The target was a lysozyme from Alphaproteobacteria, or possibly one domain of it, and the binder was a nanobody (VHH) of 116 residues. The site spanned helices, short strands and several loops, mixing charged side chains with exposed backbone and hydrophobic patches.

Target sequence: MASRRAKLAIASAATAVTLATTALIQPWEGLVTSSHWDRYAKIWDICYGETRVDGKPVRPGMSFPPVECKAMLSRRVMADYYVPLTRCIAGFADKPKSWQAVAISTSYNVGVGAICKSTAAELGRQGRYRESCEAFTRFNRAGGQIVEGLKRRREDGDAQRIGERELCLEGL

Starting nanobody: QLQLVESGGGLVQAGGSLRLSCTASGSIYRAGWFRQGPGKEREFVAVIRWGDGSTYYVDSVKGRFTISRDNAKNTLYLQMNSLKSEDTAVYYCAAKVLRFSDYDYWGKGTRVTVSS

Modelled complex:
Amino acid sequence: MASRRAKLAIASAATAVTLATTALIQPWEGLVTSSHWDRYAKIWDICYGETRVDGKPVRPGMSFPPVECKAMLSRRVMADYYVPLTRCIAGFADKPKSWQAVAISTSYNVGVGAICKSTAAELGRQGRYRESCEAFTRFNRAGGQIVEGLKRRREDGDAQRIGERELCLEGL
Amino acid sequence: QLQLVESGGGLVQAGGSLRLSCTASGSIYRAGWFRQGPGKEREFVAVIRWGDGSTYYVDSVKGRFTISRDNAKNTLYLQMNSLKSEDTAVYYCAAKVLRFSDYDYWGKGTRVTVSS
């Protein structure tokens, strides 16, 4: 299915990391520029889900402008997601940019280890990218039930946000 | 709904060690361990962000307990060392699926008893 917004996002981003951060992670995680309280875990997070800044826990009353939040995200995505994915998926950097971006974005949510062992990654290793794009959508459940917010992110998104499958397929 | 199943509880001497496991049947944003001692309210012990493995602990367990996860096995762990009698409790794993949701998914608990 053709997607103009996905095509524009792919054309606008020079790298898979930029594509993953700007088109997927930033919109779906949401930006919180002032520290946000998790009342159960008794911890603060900020920006796109940062729980530590400069190695230290987020504190009450912390704030950062959007540009700093975006810079933090890009550095963490490169170091903690992109680099490890290149280690577990041979030829990762040579695969379609949109596919790389979705592998990154999904890993941000479920962890690199889960993606490395997934059916989606195995299909990507085989160059079966359309099937792989579909397989990434499987990370959408809590037990036997689909979580609607995860389903929208994994698939075709919503009126405001590009879905992961939408982006993945459009760049093939 | 997300199912969380704890195991590894038991009776252990003070100063001893125990490892709890929690197997999850779906996606997790943040998961953790909570405990409820006799006659006490449930309290936070440790939490881990599923994506990057970042951890946080209540002060009373820092240096003694280690939370970890194996996202390939979708399993949460709590390594408990240097156990004290005040660590006696039913230990629950709990999870949230979305960043801004509550911890809506809880296991049934596993009992840890620390004897002197």
């Amino acid at each position: 299915m053709a997607s103009r917004r996905a095509k524009l996002a792919i054309a606008s981003a020079a790298t898979a990391v930029t594509l993953a951060t700007t088109a997927l992670i930033q919109p779906w995680e949401g930006l919180v520029t002032s520290s946000h309280w998790d009342r159960y875990a008794k911890i603060w997070d900020i920006c796109y889900g940062e729980t530590r800044v400069d190695g230290k826990p987020v504190r009450p009353g912390m704030s950062f402008p959007p540009v700093e939040c975006k810079a933090m995200l890009s550095r963490r995505v490169m170091a903690d997601y992109y680099v490890p994915l290149t280690r577990c998926i041979a030829g990762f950097a040579d695969k379609p940019k949109s596919w790389q971006a979705v592998a990154i974005s999904t890993s941000y949510n479920v962890g690199v280890g889960a993606i490395c062992k997934s059916t989606a990654a195995e299909l990507g290793r085989q160059g079966r990218y359309r099937e792989s794009c579909e397989a990434f959508t499987r990370f959408n459940r809590a037990g036997g039930q689909i979580v609607e917010g995860l389903k929208r992110r994994r698939e075709d998104g919503d009126a405001q946000r590009i879905g992961e499958r939408e982006l993945c397929l459009e760049g093939l | 709904q997300l199912q969380l199943v704890e195991s590894g509880g038991g009776l252990v001497q003070a100063g001893g060690s125990l490892r709890l496991s929690c197997t999850a049947s779906g996606s997790i944003y943040r998961a953790g361990w909570f405990r409820q001692g006799p006659g006490k309210e449930r309290e936070f012990v440790a939490v881990i962000r599923w994506g990057d493995g970042s951890t946080y602990y209540v002060d009373s367990v820092k240096g003694r307990f280690t939370i970890s996860r194996d996202n390939a096995k979708n399993t949460l762990y709590l390594q408990m060392n240097s156990l004290k009698s005040e660590d006696t409790a039913v230990y629950y794993c709990a999870a949230k699926v979305l960043r801004f949701s509550d911890y809506d998914y809880w296991g049934k608990g596993t009992r840890v008893t620390v004897s002197s």

All structures, and the effect of every substitution, were inferred by computation rather than measured. Numbering ran sequentially along each chain and followed no antibody scheme. Each variant was made from, and compared with, the best nanobody so far, called the template.

## Asp102 to Tyr

Binder Asp102, which formed a salt bridge with target Arg39 and lay against target Tyr40, was changed to Tyr. The predicted outcome for binding, with the template as the point of comparison, was a loss. The variant could not be placed reliably, so its contacts were unknown. A neutral ring presumably could not replace the charge pairing.

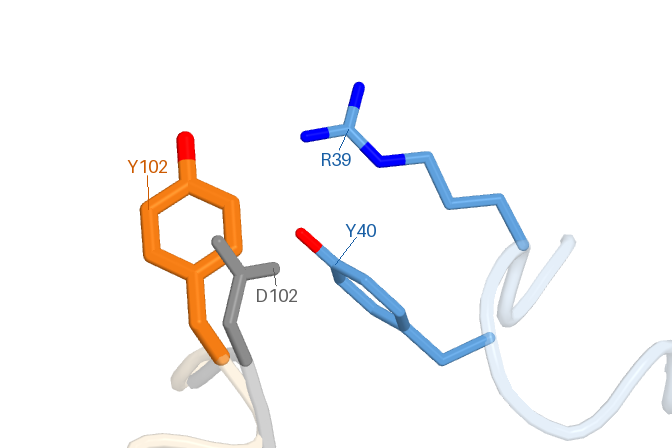
Asp102 to Tyr beside target Arg39 and Tyr40, with the old side chain in gray, the new one in orange and target residues in blue. Dashes in these pictures mark polar contacts in a single prediction; the text follows the consensus of the predictions, so the two can differ.

## Tyr29 to Gly, Arg30 to Gly

Binder Tyr29 and Arg30 both became Gly. The tyrosine had only grazed target Glu29 and Gly49, whereas the arginine had paired with target Asp38 and Asp45 and rested on Ile43. Predicted binding went down sharply, and no dependable pose emerged. Lost salt bridges and a more flexible backbone were both plausible causes, but the two substitutions could not be separated.

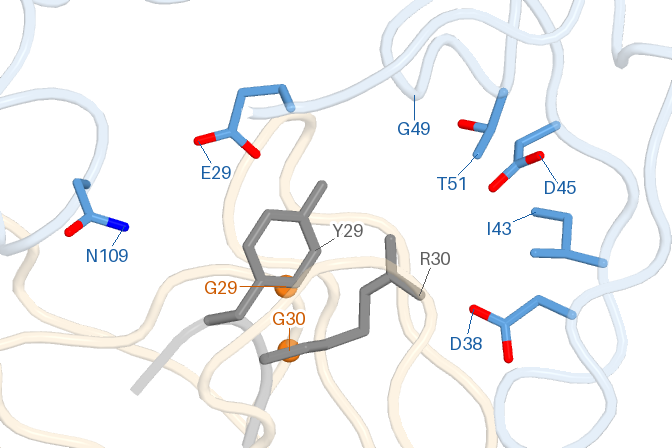
Tyr29 to Gly and Arg30 to Gly, with target Glu29, Asp38, Ile43 and Asp45.

## Ser27 to Val, Thr55 to Pro

Binder Ser27 became Val and Thr55 became Pro. Both had hydrogen-bonded through their backbones, to target Arg141 and Arg52 respectively. The pair helped modelled binding, and this variant became the template. Val27 kept the backbone bond and added packing against target Val110, Phe139 and Leu150, while Pro55 only brushed target Arg52. Covering that hydrophobic patch was a likely benefit, although proline may also have contributed by stiffening its segment.

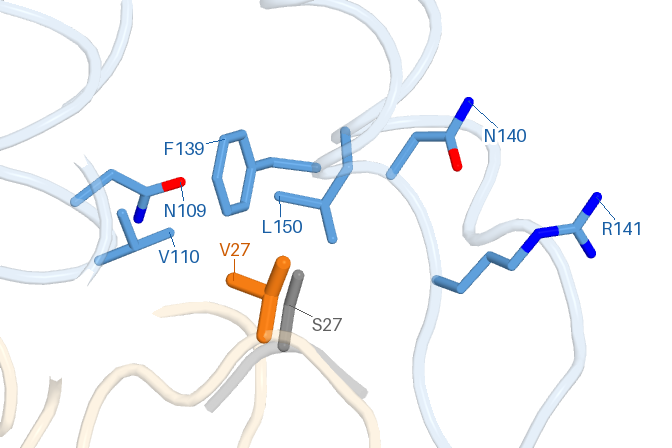
Ser27 to Val among target Val110, Phe139, Arg141 and Leu150.

## Tyr56 to Asp

Binder Tyr56, which in this template leaned on target Ile43 and Pro57, was replaced by Asp. Versus the template, the variant was predicted to be the stronger binder, and it was carried forward. Asp56 stayed against target Ile43 and hydrogen-bonded to Thr51. A compact polar group apparently suited this spot, even though binder Arg30 lost both salt bridges and binder Arg49 its packing with target Tyr108.

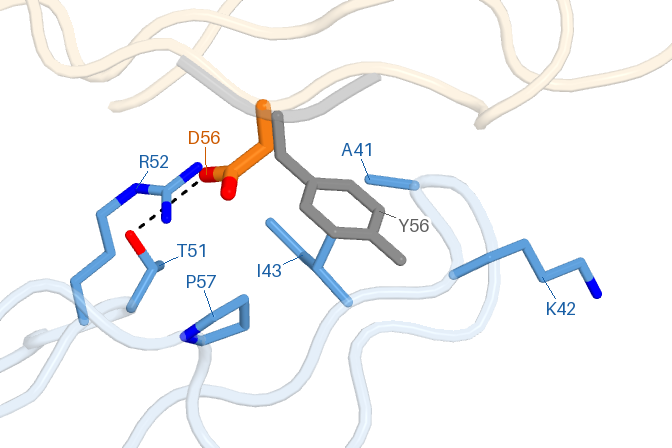
Tyr56 to Asp near target Ile43, Thr51, Arg52 and Pro57.

## Trp50 to Tyr

Binder Trp50, resting on target Val110, was changed to Tyr. When binding was computed, the result was a loss relative to the template. Tyr50 made only marginal contact with target Val110 and Gly111. Binder Asn71 also lost contacts with target Gly111 and Gly113, amid other shifts in backbone hydrogen bonding. The smaller ring probably covered the hydrophobic surface less well than the indole had.

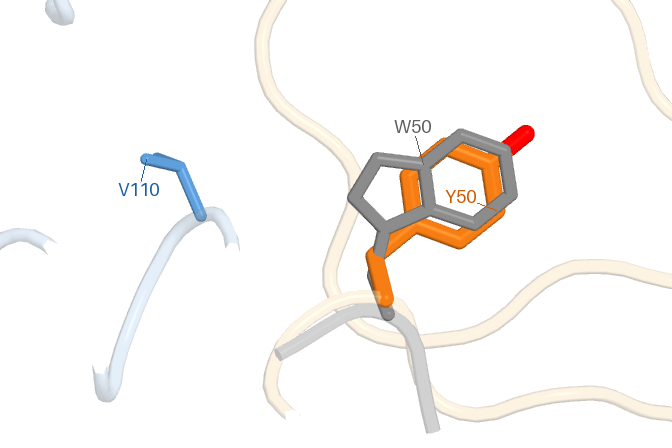
Trp50 to Tyr beside target Val110.

## Val27 to Ser, Asp52 to Ser

Binder Val27 and Asp52 both became Ser. The valine had sat among target Val110, Phe139 and Leu150, and the aspartate had formed a salt bridge with target Arg76. The nanobody bearing both substitutions was expected to hold the target less well than the template. The serines preserved backbone bonds to target Arg141 and Tyr81, but the hydrophobic packing and the salt bridge were gone. Either loss could have explained the decline.

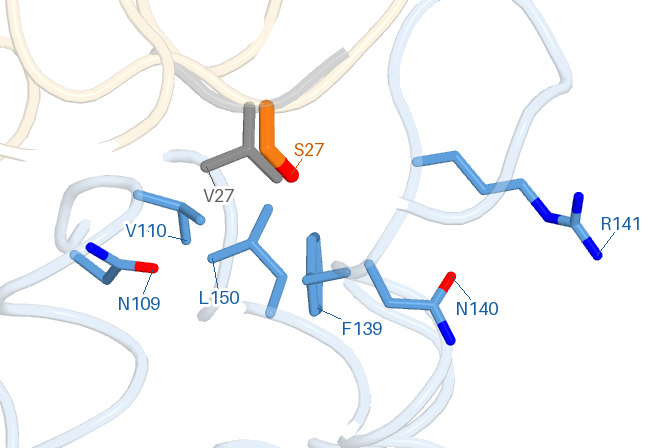
Val27 to Ser with target Val110, Phe139, Arg141 and Leu150.

## Tyr29 to Lys

Binder Tyr29, in light contact with target Glu29 and Gly49, was changed to Lys. Set against the template, the predicted outcome was a loss of binding. Lys29 formed a salt bridge with target Glu29, and binder Arg30 recovered its own bridges while leaving target Ile43. However, binder Leu2 and Ser25 lost their backbone bonds to target Ala142 and Gly143. The added charge pairs seemingly did not repay the disturbance elsewhere.

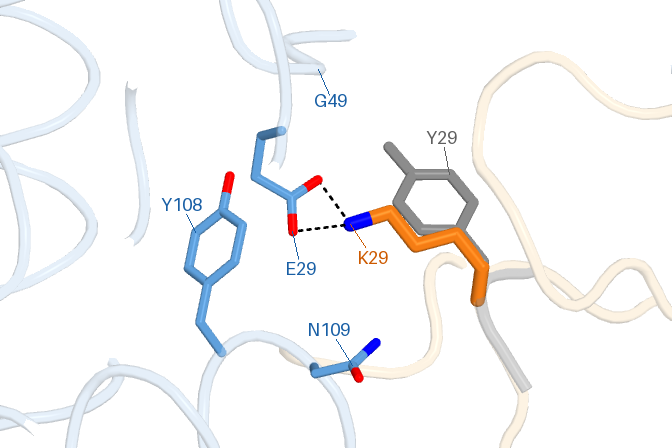
Tyr29 to Lys near target Glu29, Gly49, Tyr108 and Asn109.

## Asp56 to Asn

Binder Asp56, which touched target Ile43 and hydrogen-bonded to Thr51, became Asn. Predicted binding went up, and the variant became the template. Asn56 kept both contacts, and binder Arg30 regained its salt bridges with target Asp38 and Asp45. Binder Arg49 traded a hydrogen bond to the backbone of target Tyr108 for one to Gly49. The amide offered similar size and polarity without a negative charge, which may have favored the arginine's pairing with the target's acids.

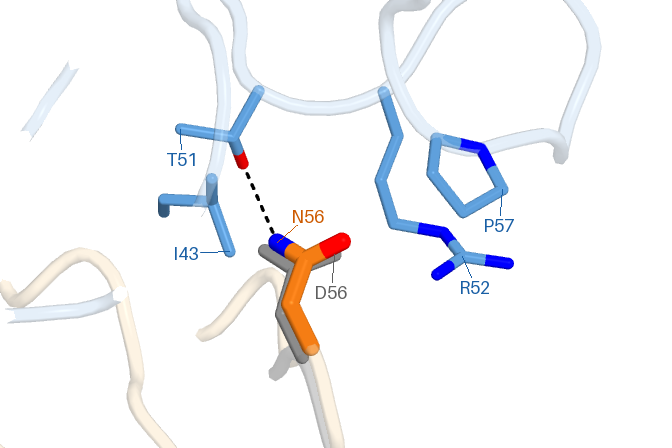
Asp56 to Asn beside target Ile43, Thr51, Arg52 and Pro57.

## Tyr29 to Thr, Arg99 to Gly

Binder Tyr29, by now hydrogen-bonded to target Glu29, became Thr, and binder Arg99 became Gly. The arginine had bonded to the backbone of target Glu29, Gly30 and Cys47, paired with Asp45 and lain against Gly49. Together the substitutions severely hurt modelled binding and left the pose uncertain. Removing so well connected an arginine was the likelier cause, though this variant alone could not establish that.

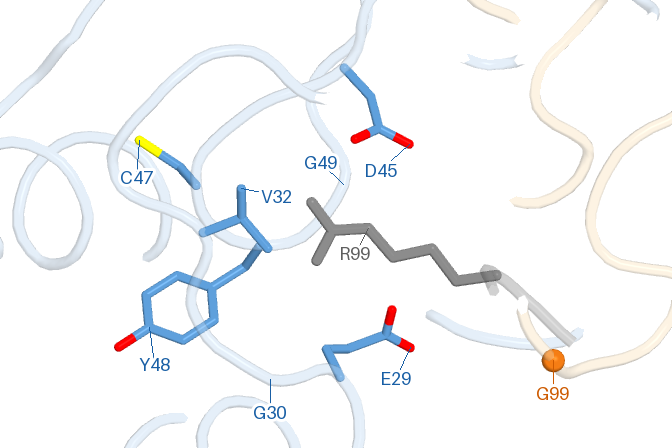
Arg99 to Gly, laid onto the template's pose, with target Glu29, Gly30, Asp45 and Cys47.

## Arg30 to Tyr

Binder Arg30, bridging target Asp38 and Asp45 and touching Ile43, was changed to Tyr. This nanobody was predicted to hold the target about as well as the template, which was retained. Tyr30 hydrogen-bonded to target Asp45 and packed against Ala41, Ile43 and Thr51, while binder Phe34, Phe44 and Arg49 each lost a contact. Broader packing and a hydroxyl bond apparently made up for the missing salt bridges.

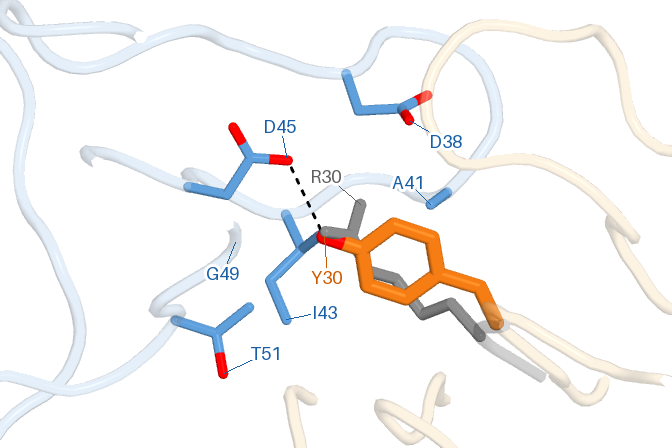
Arg30 to Tyr among target Asp38, Ala41, Ile43, Asp45 and Thr51.

## Ser54 to Asp, Asn56 to Tyr

Binder Ser54, lying against target Arg52, became Asp, and binder Asn56, which engaged target Ile43 and Thr51, returned to Tyr. Compared with the template, the computed outcome was a loss of binding. Asp54 paired with target Arg52 and hydrogen-bonded to Thr51. Tyr56 kept only the packing, and binder Arg30 lost both salt bridges. The bulky ring, the added negative charge, or both may have unsettled this region.

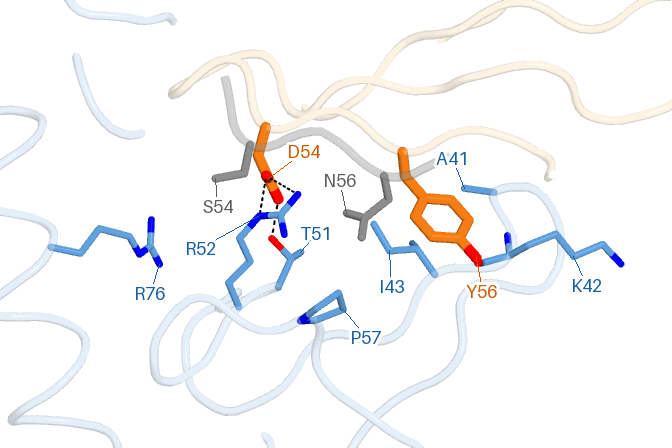
Ser54 to Asp and Asn56 to Tyr, with target Ile43, Thr51, Arg52 and Arg76.

## Val27 to Ser, Gly51 to Arg

Binder Val27, seated on target Val110, Phe139 and Leu150, became Ser, and binder Gly51, whose backbone bonded to target Tyr81, became Arg. Predicted binding went down. Arg51 formed a salt bridge with target Glu29 and both packed against and hydrogen-bonded to Tyr108. Ser27, however, scarcely met the target, and binder Arg30 lost its hold on target Ile43 and Asp45. These losses probably outweighed the new contacts, although neither substitution was tested alone.

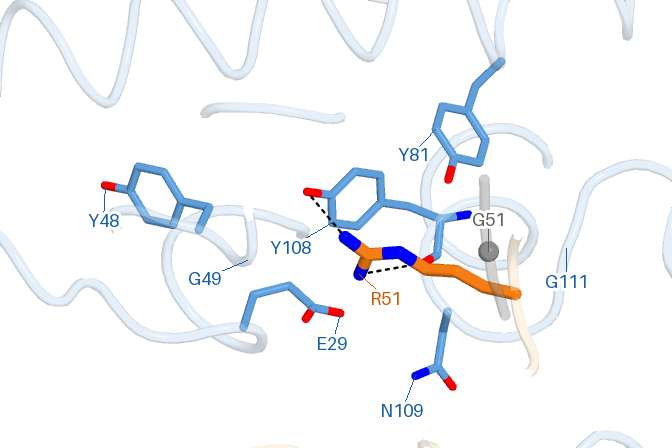
Gly51 to Arg near target Glu29, Tyr81 and Tyr108.

## Arg99 to Leu

Binder Arg99, with its bonds to the target backbone and its salt bridge to target Asp45, was changed to Leu. The substitution greatly hurt predicted binding, and no trustworthy pose was found. This single change isolated the importance of the arginine. Leucine supplied hydrophobic bulk but neither charge nor side-chain hydrogen-bond donors, which this polar site presumably required.

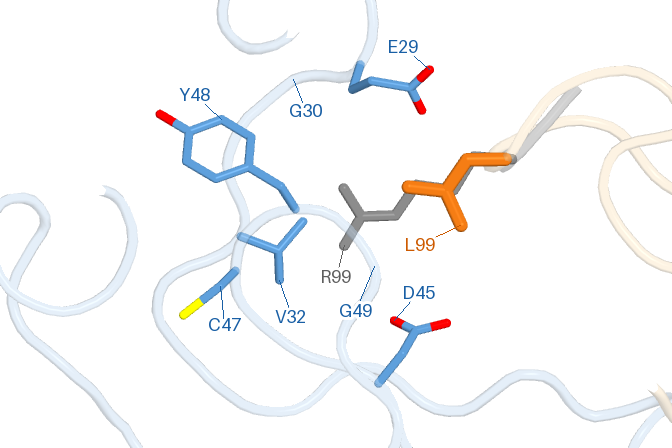
Arg99 to Leu with target Glu29, Gly30, Asp45, Cys47 and Gly49.

## Asn56 to Ile, Leu98 to Val

Binder Asn56, which contacted target Ile43 and Thr51, became Ile, and binder Leu98, resting on target Leu150, became Val. Versus the template, this variant was expected to be the weaker binder. Ile56 packed against target Ile43, Thr51, Arg52 and Pro57 but lacked the hydrogen bond, and the shorter Val98 made no lasting contact. Wider packing apparently failed to offset one or both losses.

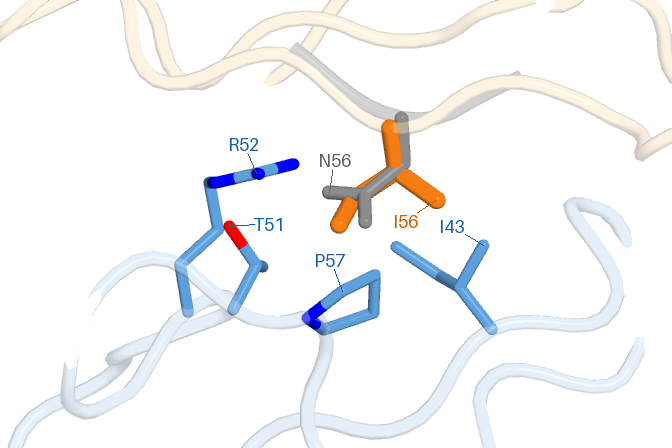
Asn56 to Ile among target Ile43, Thr51, Arg52 and Pro57.

## Arg99 to Gly, Asp102 to Arg

Binder Arg99, the partner of target Asp45 and nearby backbone, became Gly, and binder Asp102, the partner of target Arg39, became Arg. When binding was modelled, the result was a large loss relative to the template, with no reliable pose. Beyond the removal of the Arg99 network, reversing the charge at binder position 102 may have repelled target Arg39, but its share was unknown.

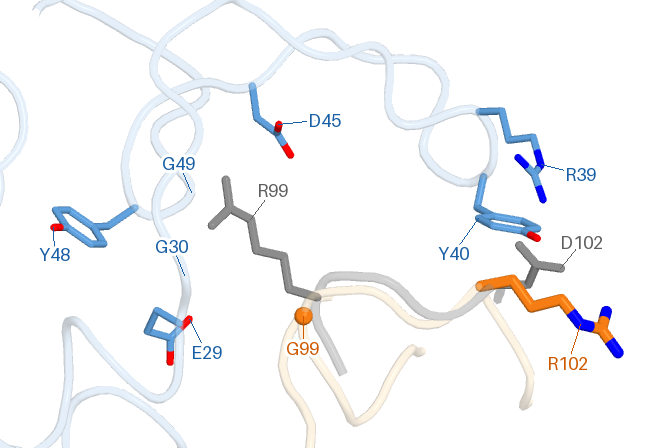
Arg99 to Gly and Asp102 to Arg, with target Glu29, Arg39, Tyr40 and Asp45.

## Arg99 to Gln

Binder Arg99, bonded to target Asp45 and to the backbone of Glu29, Gly30 and Cys47, was changed to Gln. The resulting nanobody was predicted to hold the target far less well than the template. Gln99 merely skimmed target Glu29, Gly30 and Cys47 through Gly49. Polarity alone seemed insufficient, since the shorter, neutral amide reproduced neither the hydrogen bonds nor the salt bridge.

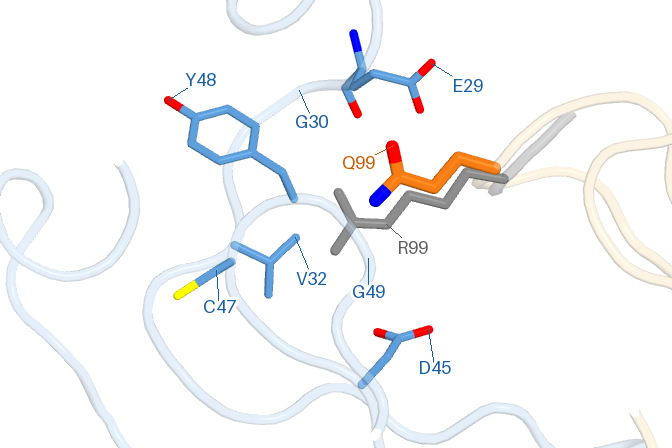
Arg99 to Gln beside target Glu29, Gly30, Asp45, Cys47 and Gly49.

## Arg30 to Lys, Phe100 to Tyr

Binder Arg30, which engaged target Asp38, Asp45 and Ile43, became Lys, and binder Phe100, lying against target Val32 and His36, became Tyr. The predicted outcome against the template was a large loss of binding. Lys30 kept both salt bridges but left target Ile43, and Tyr100 retained only target Val32. Binder Arg49 and Arg99 also lost contacts with target Tyr81 and Gly49, respectively. Poorer packing may have contributed, but the contacts did not fully explain so large a drop or show which substitution caused it.

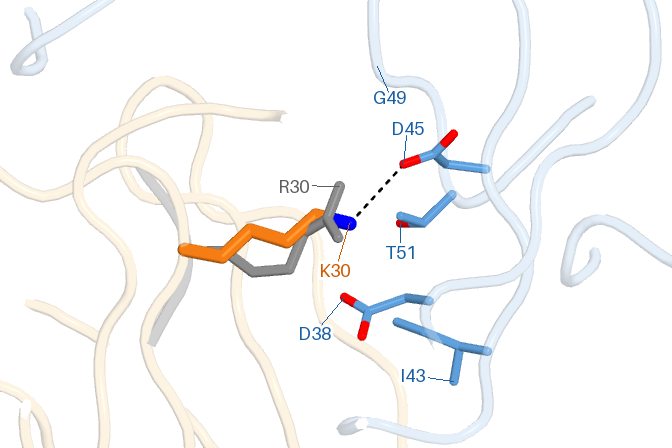
Arg30 to Lys near target Asp38, Ile43 and Asp45.

## The final design and the target's preferences

The best design overall was the template produced by Asp56 to Asn. It differed from the start by Ser27 to Val, Thr55 to Pro and Tyr56 to Asn. Its interface was confidently modelled, and its predicted binding was far better than that of the starting nanobody.

Final nanobody: QLQLVESGGGLVQAGGSLRLSCTASGVIYRAGWFRQGPGKEREFVAVIRWGDGSPNYVDSVKGRFTISRDNAKNTLYLQMNSLKSEDTAVYYCAAKVLRFSDYDYWGKGTRVTVSS

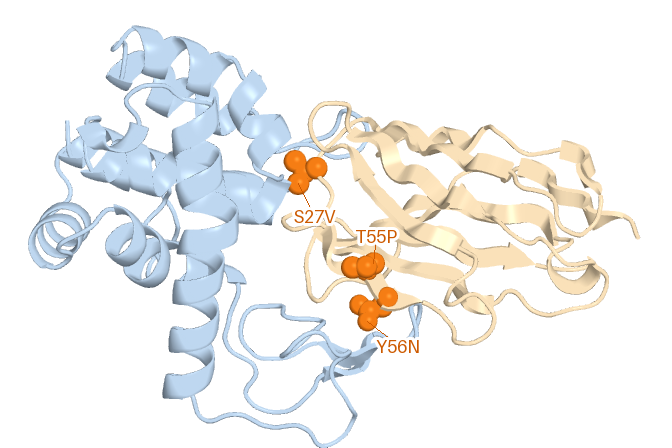
The final complex, with the target in pale blue, the binder in pale orange and the side chains that differ from the start as orange spheres.

The predictions most clearly favored Arg at binder position 99, where one long cationic side chain reached both target Asp45 and several backbone groups. They also favored Asp102 opposite target Arg39, the broad ring of Trp50 against target Val110, and a compact, neutral hydrogen-bonding residue at position 56 beside target Thr51. Binder position 30 accepted Arg or Tyr, each of which combined a polar bond to target Asp45 with packing on Ile43.

Paired substitutions gave less direct support for binder Val27 on the target's hydrophobic patch, for its companion Pro55, and for keeping binder Asp52, Leu98 and Phe100. The predictions argued against replacing Arg99, stripping positions 29 and 30 to Gly together, or assuming that conservative exchanges were harmless. They also disfavored the variants that gained a new salt bridge from binder position 29, 51 or 54 while giving up established contacts.